The target is bis(5'-nucleosyl)-tetraphosphatase [asymmetrical] from a Myxococcales bacterium.

Target sequence: MLYERSCGVIPFRRREGVIEFLLLHSAMVRNPDAAWEFPKGSLEEGESEQDAALRELREEAHISAVNLLPDFRDQVHYGYRRAGREIDKTVVFFLGEVEGDGVLPAEAPTREHRPHPSEGIWYVWATERDAMRRLFHPGMRKLLGRATFFLHEHDRIARRRRRRRETR

Starting binder sequence: MNREIRRVLDEMQAIIRELKDANDEEFEELEEQLQDLADELEEMPGMTEQDYAEFIEIYSDYKKIKRRHRRRR

Predicted starting complex, target first:
């Protein structure tokens, strides 16, 4: 049994009062409705979990303008096989609010790994409901549910604090 | 156990190992082979959650190798 750890960001944004999550398509899968996931990757030597998650967001989605919510850290566990060895993998996720347009800091993500060249899509900004349909792994769906709950509580507290400041 | 799925996943893992040390010409050939195997896998019924997880991790490995390869060029 080998053990692996990866880190990623659940990226979200707000558009007209709606929370949307960024999902990336696995470019090797030609079915446009399958194999959506959050950006993630392995820690490099000397990286903190947060630094690794932010680096992978930059590398996979070209997003640098993001604010991680300080009290959200969650994880997903699953097993798989590599080169005849059993792997026990943990992926740590942070929750990050993307500023501005999000996916266009310096370069657009490449299309070389799209499932089909004619489709032209490898990412989506999805509502919670749409993201639940696209995430293939049950653990990722449960993670999204916990992230959504956290965001609702975070927003409820923020609205209460704002109303107290405004009642003068 | 699905022997055909296992065979395809094993071949993809072998290609991932070869990609790490490939020169530019070998890299392009191995990429095409990897995509052909991924296309074959997508048409197969009966993939388990663990089979899908293995496939997704193969793709994750490929992305990392590809980024390193582009930096060297």
């Amino acid at each position: 049994m080998l053990y692996e750890r990866s880190c990623g960001v659940i990226p979200f944004r707000r558009r007209e009062g709606v929370i949307e999550f960024l999902l990336l398509h696995s470019a090797m899968v030609r079915n446009p409705d399958a194999a959506w996931e959050f950006p993630k990757g392995s820690l490099e030597e000397g990286e903190s979990e947060q630094d690794a998650a932010l680096r992978e967001l930059r590398e996979e989605a070209h997003i640098s303008a993001v604010n991680l919510l300080p009290d959200f850290r969650d994880q997903v566990h699953y097993g798989y096989r590599r080169a005849g060895r059993e792997i026990d993998k943990t992926v740590v996720f942070f929750l990050g609010e993307v500023e501005g347009d999000g996916v266009l800091p310096a370069e657009a993500p490449t299309r070389e790994h799209r499932p089909h060249p004619s489709e032209g899509i490898w990412y989506v900004w999805a509502t919670e409901r749409d993201a639940m349909r696209r995430l293939f792994h049950p653990g990722m769906r449960k993670l999204l549910g916990r992230a959504t709950f956290f965001l609702h509580e975070h927003d409820r507290i923020a609205r209460r604090r704002r109303r107290r400041r405004e009642t003068r | 156990m699905n022997r055909e799925i296992r065979r395809v996943l094993d071949e993809m893992q072998a290609i991932i190992r070869e990609l790490k040390d490939a020169n530019d010409e070998e890299f392009e050939e191995l990429e095409e082979q990897l995509q052909d195997l991924a296309d074959e896998l997508e048409e197969m019924p009966g993939m388990t959650e663990q089979d899908y997880a293995e496939f997704i991790e193969i793709y994750s490995d490929y992305k990392k190798i590809k980024r390193r390869h582009r930096r060297r060029r």

All structures here are modeled, and their effects on binding are estimates that no experiment has tested.

## Candidate 1: M12->N

The binder's M12, in helix 1, only grazes target M28. Is the M12->N variant a weaker or stronger partner for the target?

Neither, the prediction suggests. N12 makes no lasting contact, and the methionine probably contributed little. The starting design is kept.

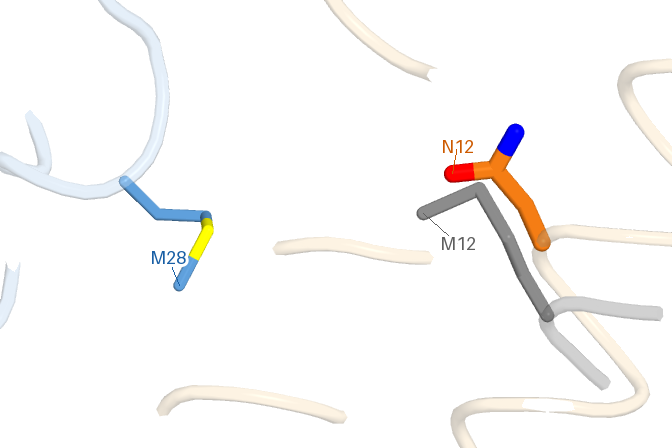
M12->N near target M28, with the old side chain gray, the new one orange and target residues blue. Throughout, dashed lines are the polar contacts of just the one model drawn; the text goes by what most predictions agree on, which may be fewer bonds.

## Candidate 2: Y52->R

In helix 3, the binder's Y52 rests against target F136. Does Y52->R compromise binding?

No, it is predicted to strengthen it. R52 still lies against F136 and adds a hydrogen bond to its backbone, while binder Q35 and D36 gain polar contacts with target R30. Arginine may suit this spot because its long stem packs while its tip donates hydrogen bonds. This becomes the best design so far.

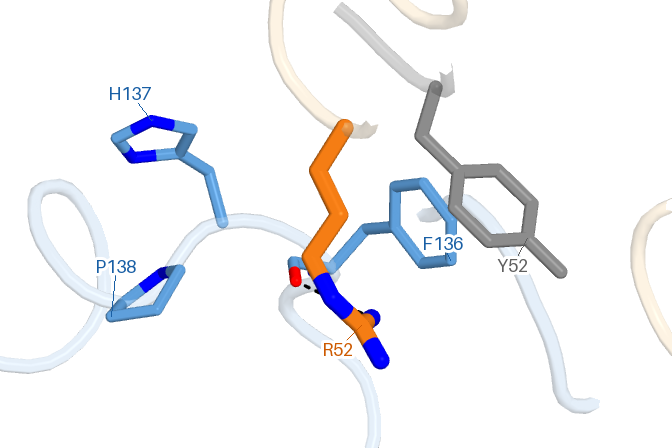
Y52->R beside target F136, H137 and P138.

## Candidate 3: E28->R and E57->Q

Binder E28 has no steady partner. Binder E57, in helix 3, forms salt bridges with target K40 and K89, hydrogen-bonds to Y78 and packs against Y78, Y80 and K89, though it lies near the like-charged E4. If we introduce E28->R and E57->Q, should we expect improvement?

No, expect a decline. R28 also finds no partner. Q57 touches target Y80 and hydrogen-bonds to K89, but cannot form salt bridges. That loss is the likelier cause, although the substitutions are not separated. Neither is kept.

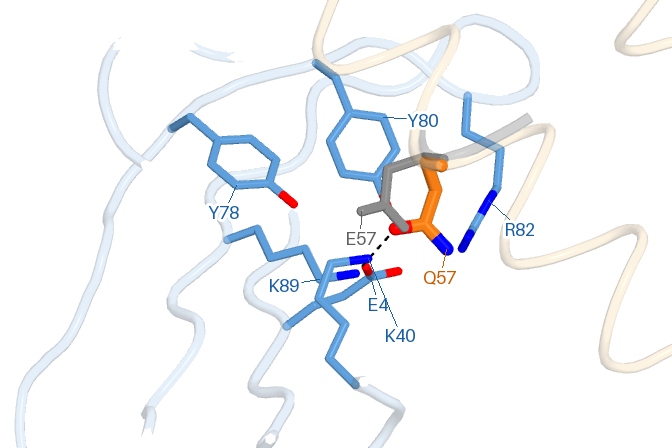
E57->Q among target K40, Y78, Y80 and K89.

## Candidate 4: E57->D and R70->I

Binder E57 bridges the two target lysines, while R70, late in helix 3, has no regular contact. Would E57->D with R70->I be a step backward?

Yes, predicted binding worsens, and both are dropped. D57 keeps the salt bridge to target K89 and hydrogen-bonds to Y78 and Y80, but loses K40. Aspartate may be too short to serve both lysines, though I70, which makes no steady contact, could also contribute.

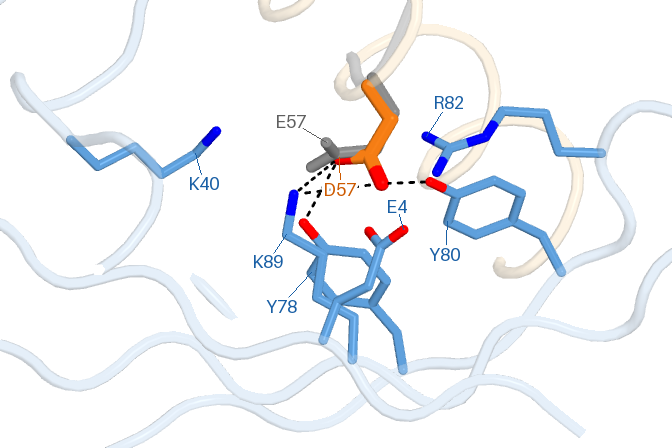
E57->D near target K40, Y78, Y80 and K89.

## Candidate 5: E57->K

E57->K reverses the binder's charge facing target K40 and K89. Is this variant better, worse or the same as the best design so far?

Far worse, by prediction, and it is discarded. No reliable bound arrangement emerges, so its contacts cannot be described. Repulsion from the target's lysines is a plausible cause.

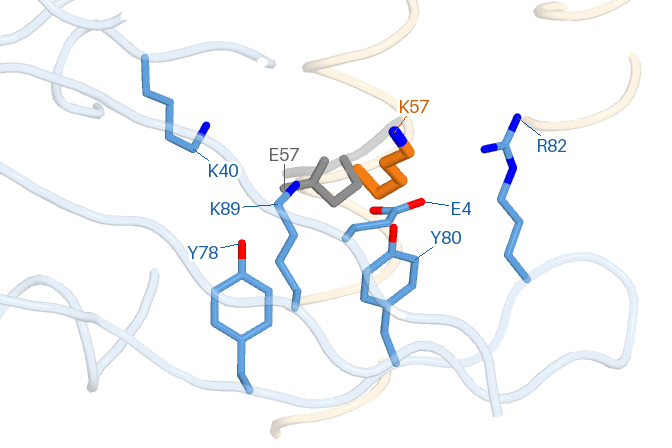
E57->K with target E4, K40, Y78, Y80 and K89.

## Candidate 6: E57->V

E57->V puts a small hydrophobic side chain where the binder's glutamate meets the target's lysines and tyrosines. Would you expect it to help the binder engage?

No, it is expected to hinder engagement. V57 touches only target Y80, with no salt bridge or hydrogen bond. Taken together, the variants at this position suggest that both negative charge and reach matter. E57 stays.

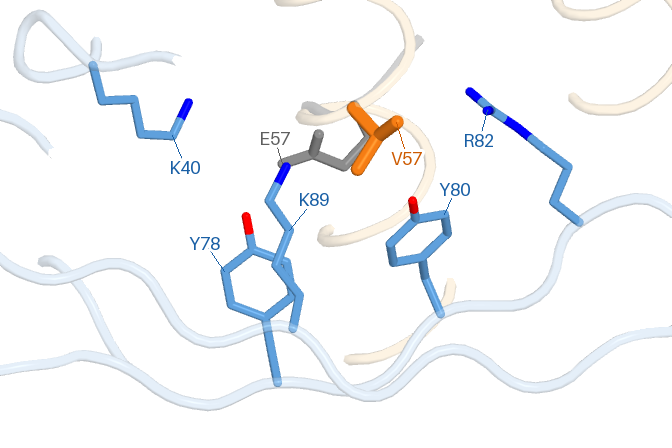
E57->V beside target K40, Y78, Y80 and K89.

## Candidate 7: M47->V and D61->E

Binder M47, in a loop, leans on target F136, and D61, in helix 3, forms a salt bridge with target R82. Do M47->V and D61->E make a weaker or stronger partner?

Weaker, according to the model. Both contacts vanish, as does the hydrogen bond from binder R52. Valine may be too short, and the longer glutamate may misplace its charge, but their effects cannot be separated. Neither is carried forward.

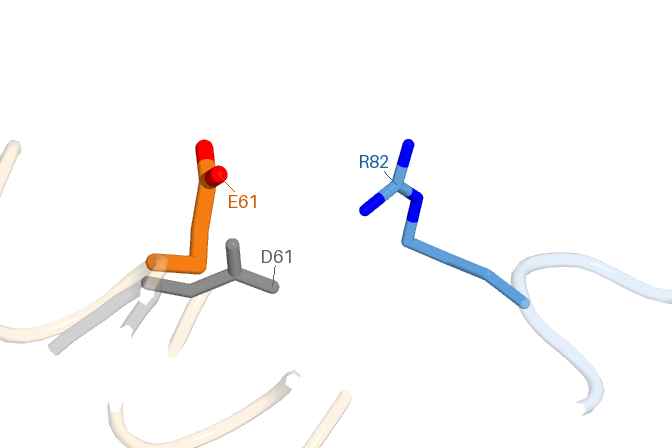
D61->E near target R82.

## Candidate 8: R6->D and Q35->N

Binder R6 lies near the like-charged target R81. Binder Q35, in helix 2, hydrogen-bonds to target R30 and the backbones of A27 and P115, and packs against M28, R30 and P117. Do R6->D and Q35->N compromise binding?

No, predicted binding is about unchanged. D6 hardly reaches target R81, and N35 retains only the M28 contact. Relieved repulsion and new bonds from binder E32 and D39 to target R30 may offset the losses. The best design so far stands.

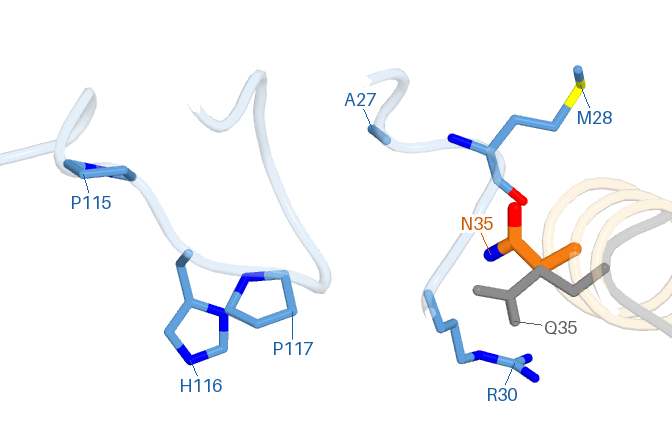
Q35->N near target A27, M28, R30, P115 and P117.

## Candidate 9: M47->F and D61->Q

Binder M47 touches target F136, and binder D61 pairs with target R82. If we introduce M47->F and D61->Q, should the binder improve?

No, a decline is predicted, and the pair is set aside. F47 maintains contact with F136, but neutral Q61 only brushes R82. Both replacements of D61 lose the salt bridge, which hints that it matters, though neither is tested alone.

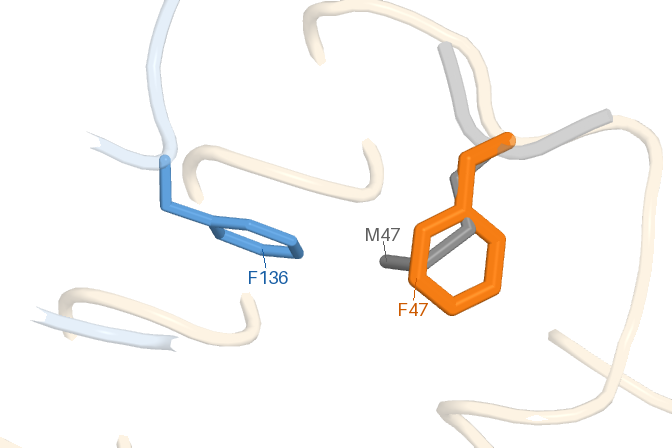
M47->F beside target F136.

## Candidate 10: Q35->W and I56->H

Binder Q35 hydrogen-bonds to target A27, R30 and P115, while I56, in helix 3, packs against target E37, F136 and H137. Would Q35->W with I56->H be a step backward?

Yes, modeled binding worsens. W35 lies against target M28 and P117 without those hydrogen bonds, and H56 touches target A35 and F136. Binder M47 and R52 also lose interactions with F136. Since N35 sheds the same hydrogen bonds without a net penalty, tryptophan's bulk or histidine's polarity may matter more. Neither substitution is kept.

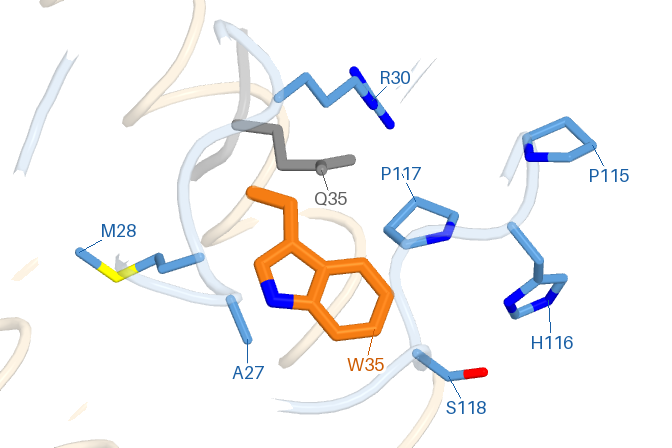
Q35->W near target A27, M28, R30, P115 and P117.

## Candidate 11: R7->E and D36->E

Binder R7 has no steady contact, while D36, in helix 2, forms a salt bridge with target R30. With R7->E and D36->E, is predicted binding better, worse or the same?

Worse, so both are dropped. Neither glutamate finds a lasting partner, and binder R52 loses its hydrogen bond. The extra length at position 36 may spoil the pairing with R30, though an indirect effect of E7 is possible.

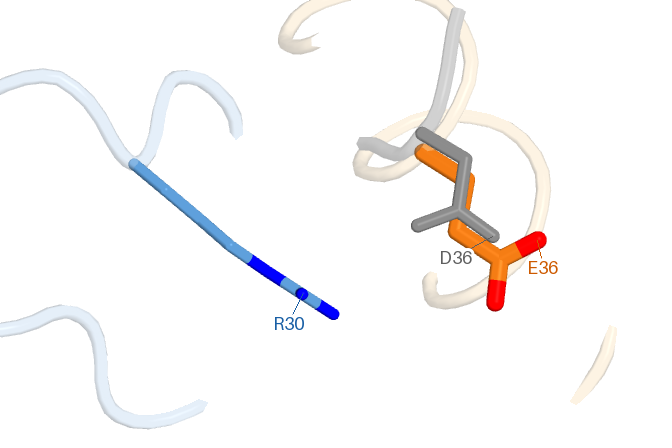
D36->E near target R30.

## Candidate 12: E31->R and D39->R

In helix 2, binder E31 touches target P117, and D39 packs against target R30 and forms a salt bridge with it. Would you expect E31->R and D39->R to help engagement?

No, they are predicted to hinder it. R31 touches target S118 instead, R39 puts a positive charge beside target R30, and binder Q35 loses hold of that arginine. Repulsion is a likely contributor. Neither substitution is retained.

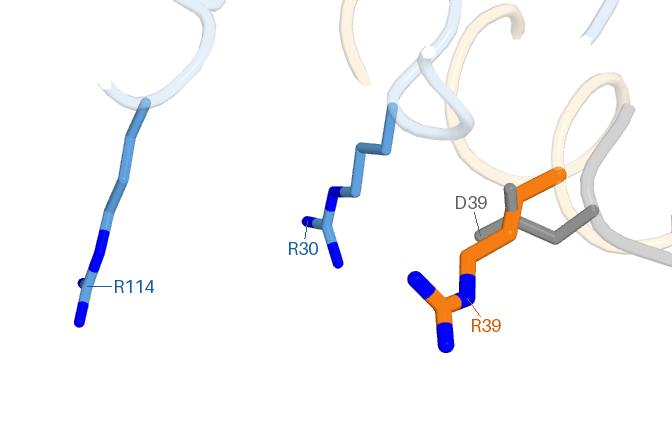
D39->R near target R30 and R114.

## Candidate 13: L34->F

Binder L34, in helix 2, sits against target M28. Is the L34->F variant a weaker or stronger partner?

Much weaker, the prediction says, with no dependable bound structure to inspect. The larger, rigid ring may crowd M28 or disturb the binder's own helix packing. L34 stays.

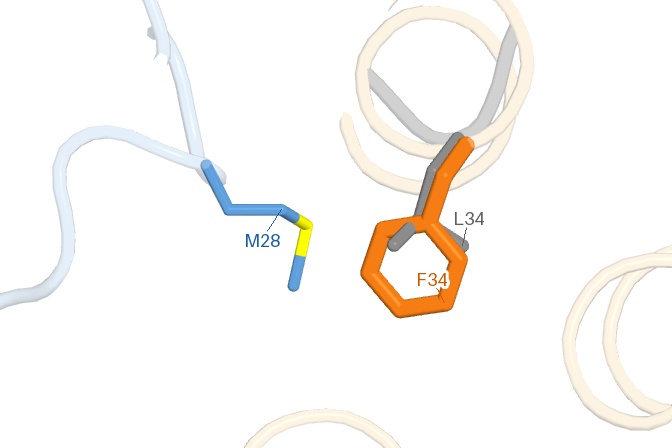
L34->F beside target M28, with the variant overlaid on the earlier design's pose.

## Candidate 14: E54->T and I56->M

In helix 3, binder E54 packs against target R81, and I56 against target E37, F136 and H137. Do E54->T and I56->M compromise binding?

No, predicted binding strengthens. T54 hydrogen-bonds to the backbone of target R81, and M56 reaches target Y78, H137 and M140. A short hydroxyl side chain may suit the strand's exposed backbone, while flexible methionine may fit its surroundings better than branched isoleucine. The credit belongs to the pair, which joins R52 in the best design so far.

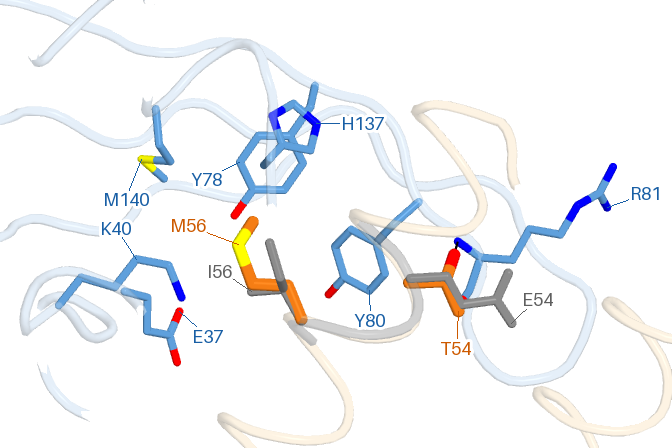
E54->T and I56->M near target Y78, R81, H137 and M140.

## Candidate 15: Q50->M and F55->M

Also in helix 3, binder Q50 touches and hydrogen-bonds to target R81, while F55 packs against target M28, V29 and F136. If we introduce Q50->M and F55->M, should we expect improvement?

Yes, improvement is expected, and both are kept. M50 lies along target G79, Y80 and R81. M55 only skims F136, while binder M56 shifts onto target A35, E37 and F136. Broader packing along the strand may outweigh the lost contacts, but neither substitution is tested alone.

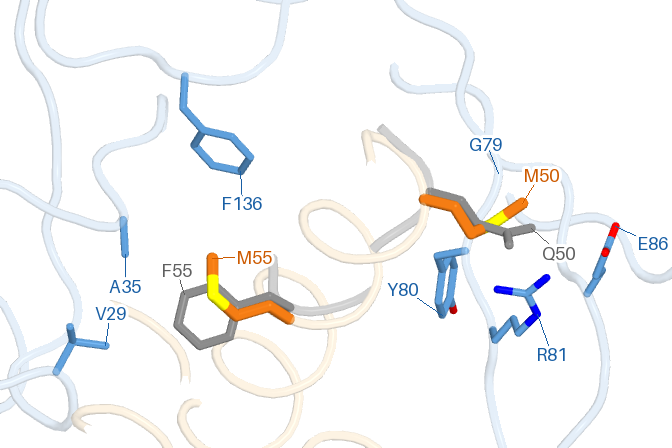
Q50->M and F55->M near target V29, G79, Y80, R81 and F136.

## What the target wants

The best design overall carries Q50->M, Y52->R, E54->T, F55->M and I56->M. It is predicted to bind far better than the starting design, with a confidently modeled interface.

Final sequence: MNREIRRVLDEMQAIIRELKDANDEEFEELEEQLQDLADELEEMPGMTEMDRATMMEIYSDYKKIKRRHRRRR

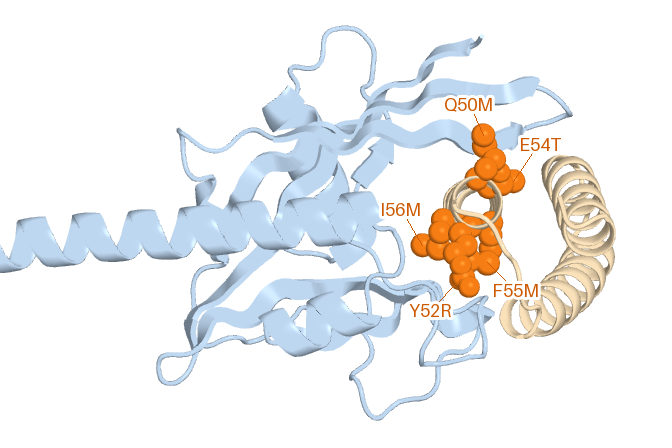
The final complex, with the target pale blue, the binder pale orange and side chains that differ from the start as orange spheres.

The predictions favor an interface carried by binder helices 2 and 3. The clearest preferences are glutamate at binder position 57, facing target K89, Y78 and Y80, and leucine at 34, against target M28. Arginine at 52 is favored over tyrosine beside target F136, although its backbone hydrogen bond is absent from the final model.

Paired substitutions give less certain support for aspartates at binder positions 36 and 39, facing target R30, and at 61, facing target R82. They also favor threonine at 54 for the backbone of target R81, and flexible methionines at 50, 55 and 56, with 50 and 56 supplying most of that packing.

The predictions argue against placing positive charges opposite the target's lysines or R30, neutralizing the binder's paired acids, and putting an aromatic ring at position 34. Even swaps between aspartate and glutamate appear risky, because a salt bridge depends on distance as well as charge.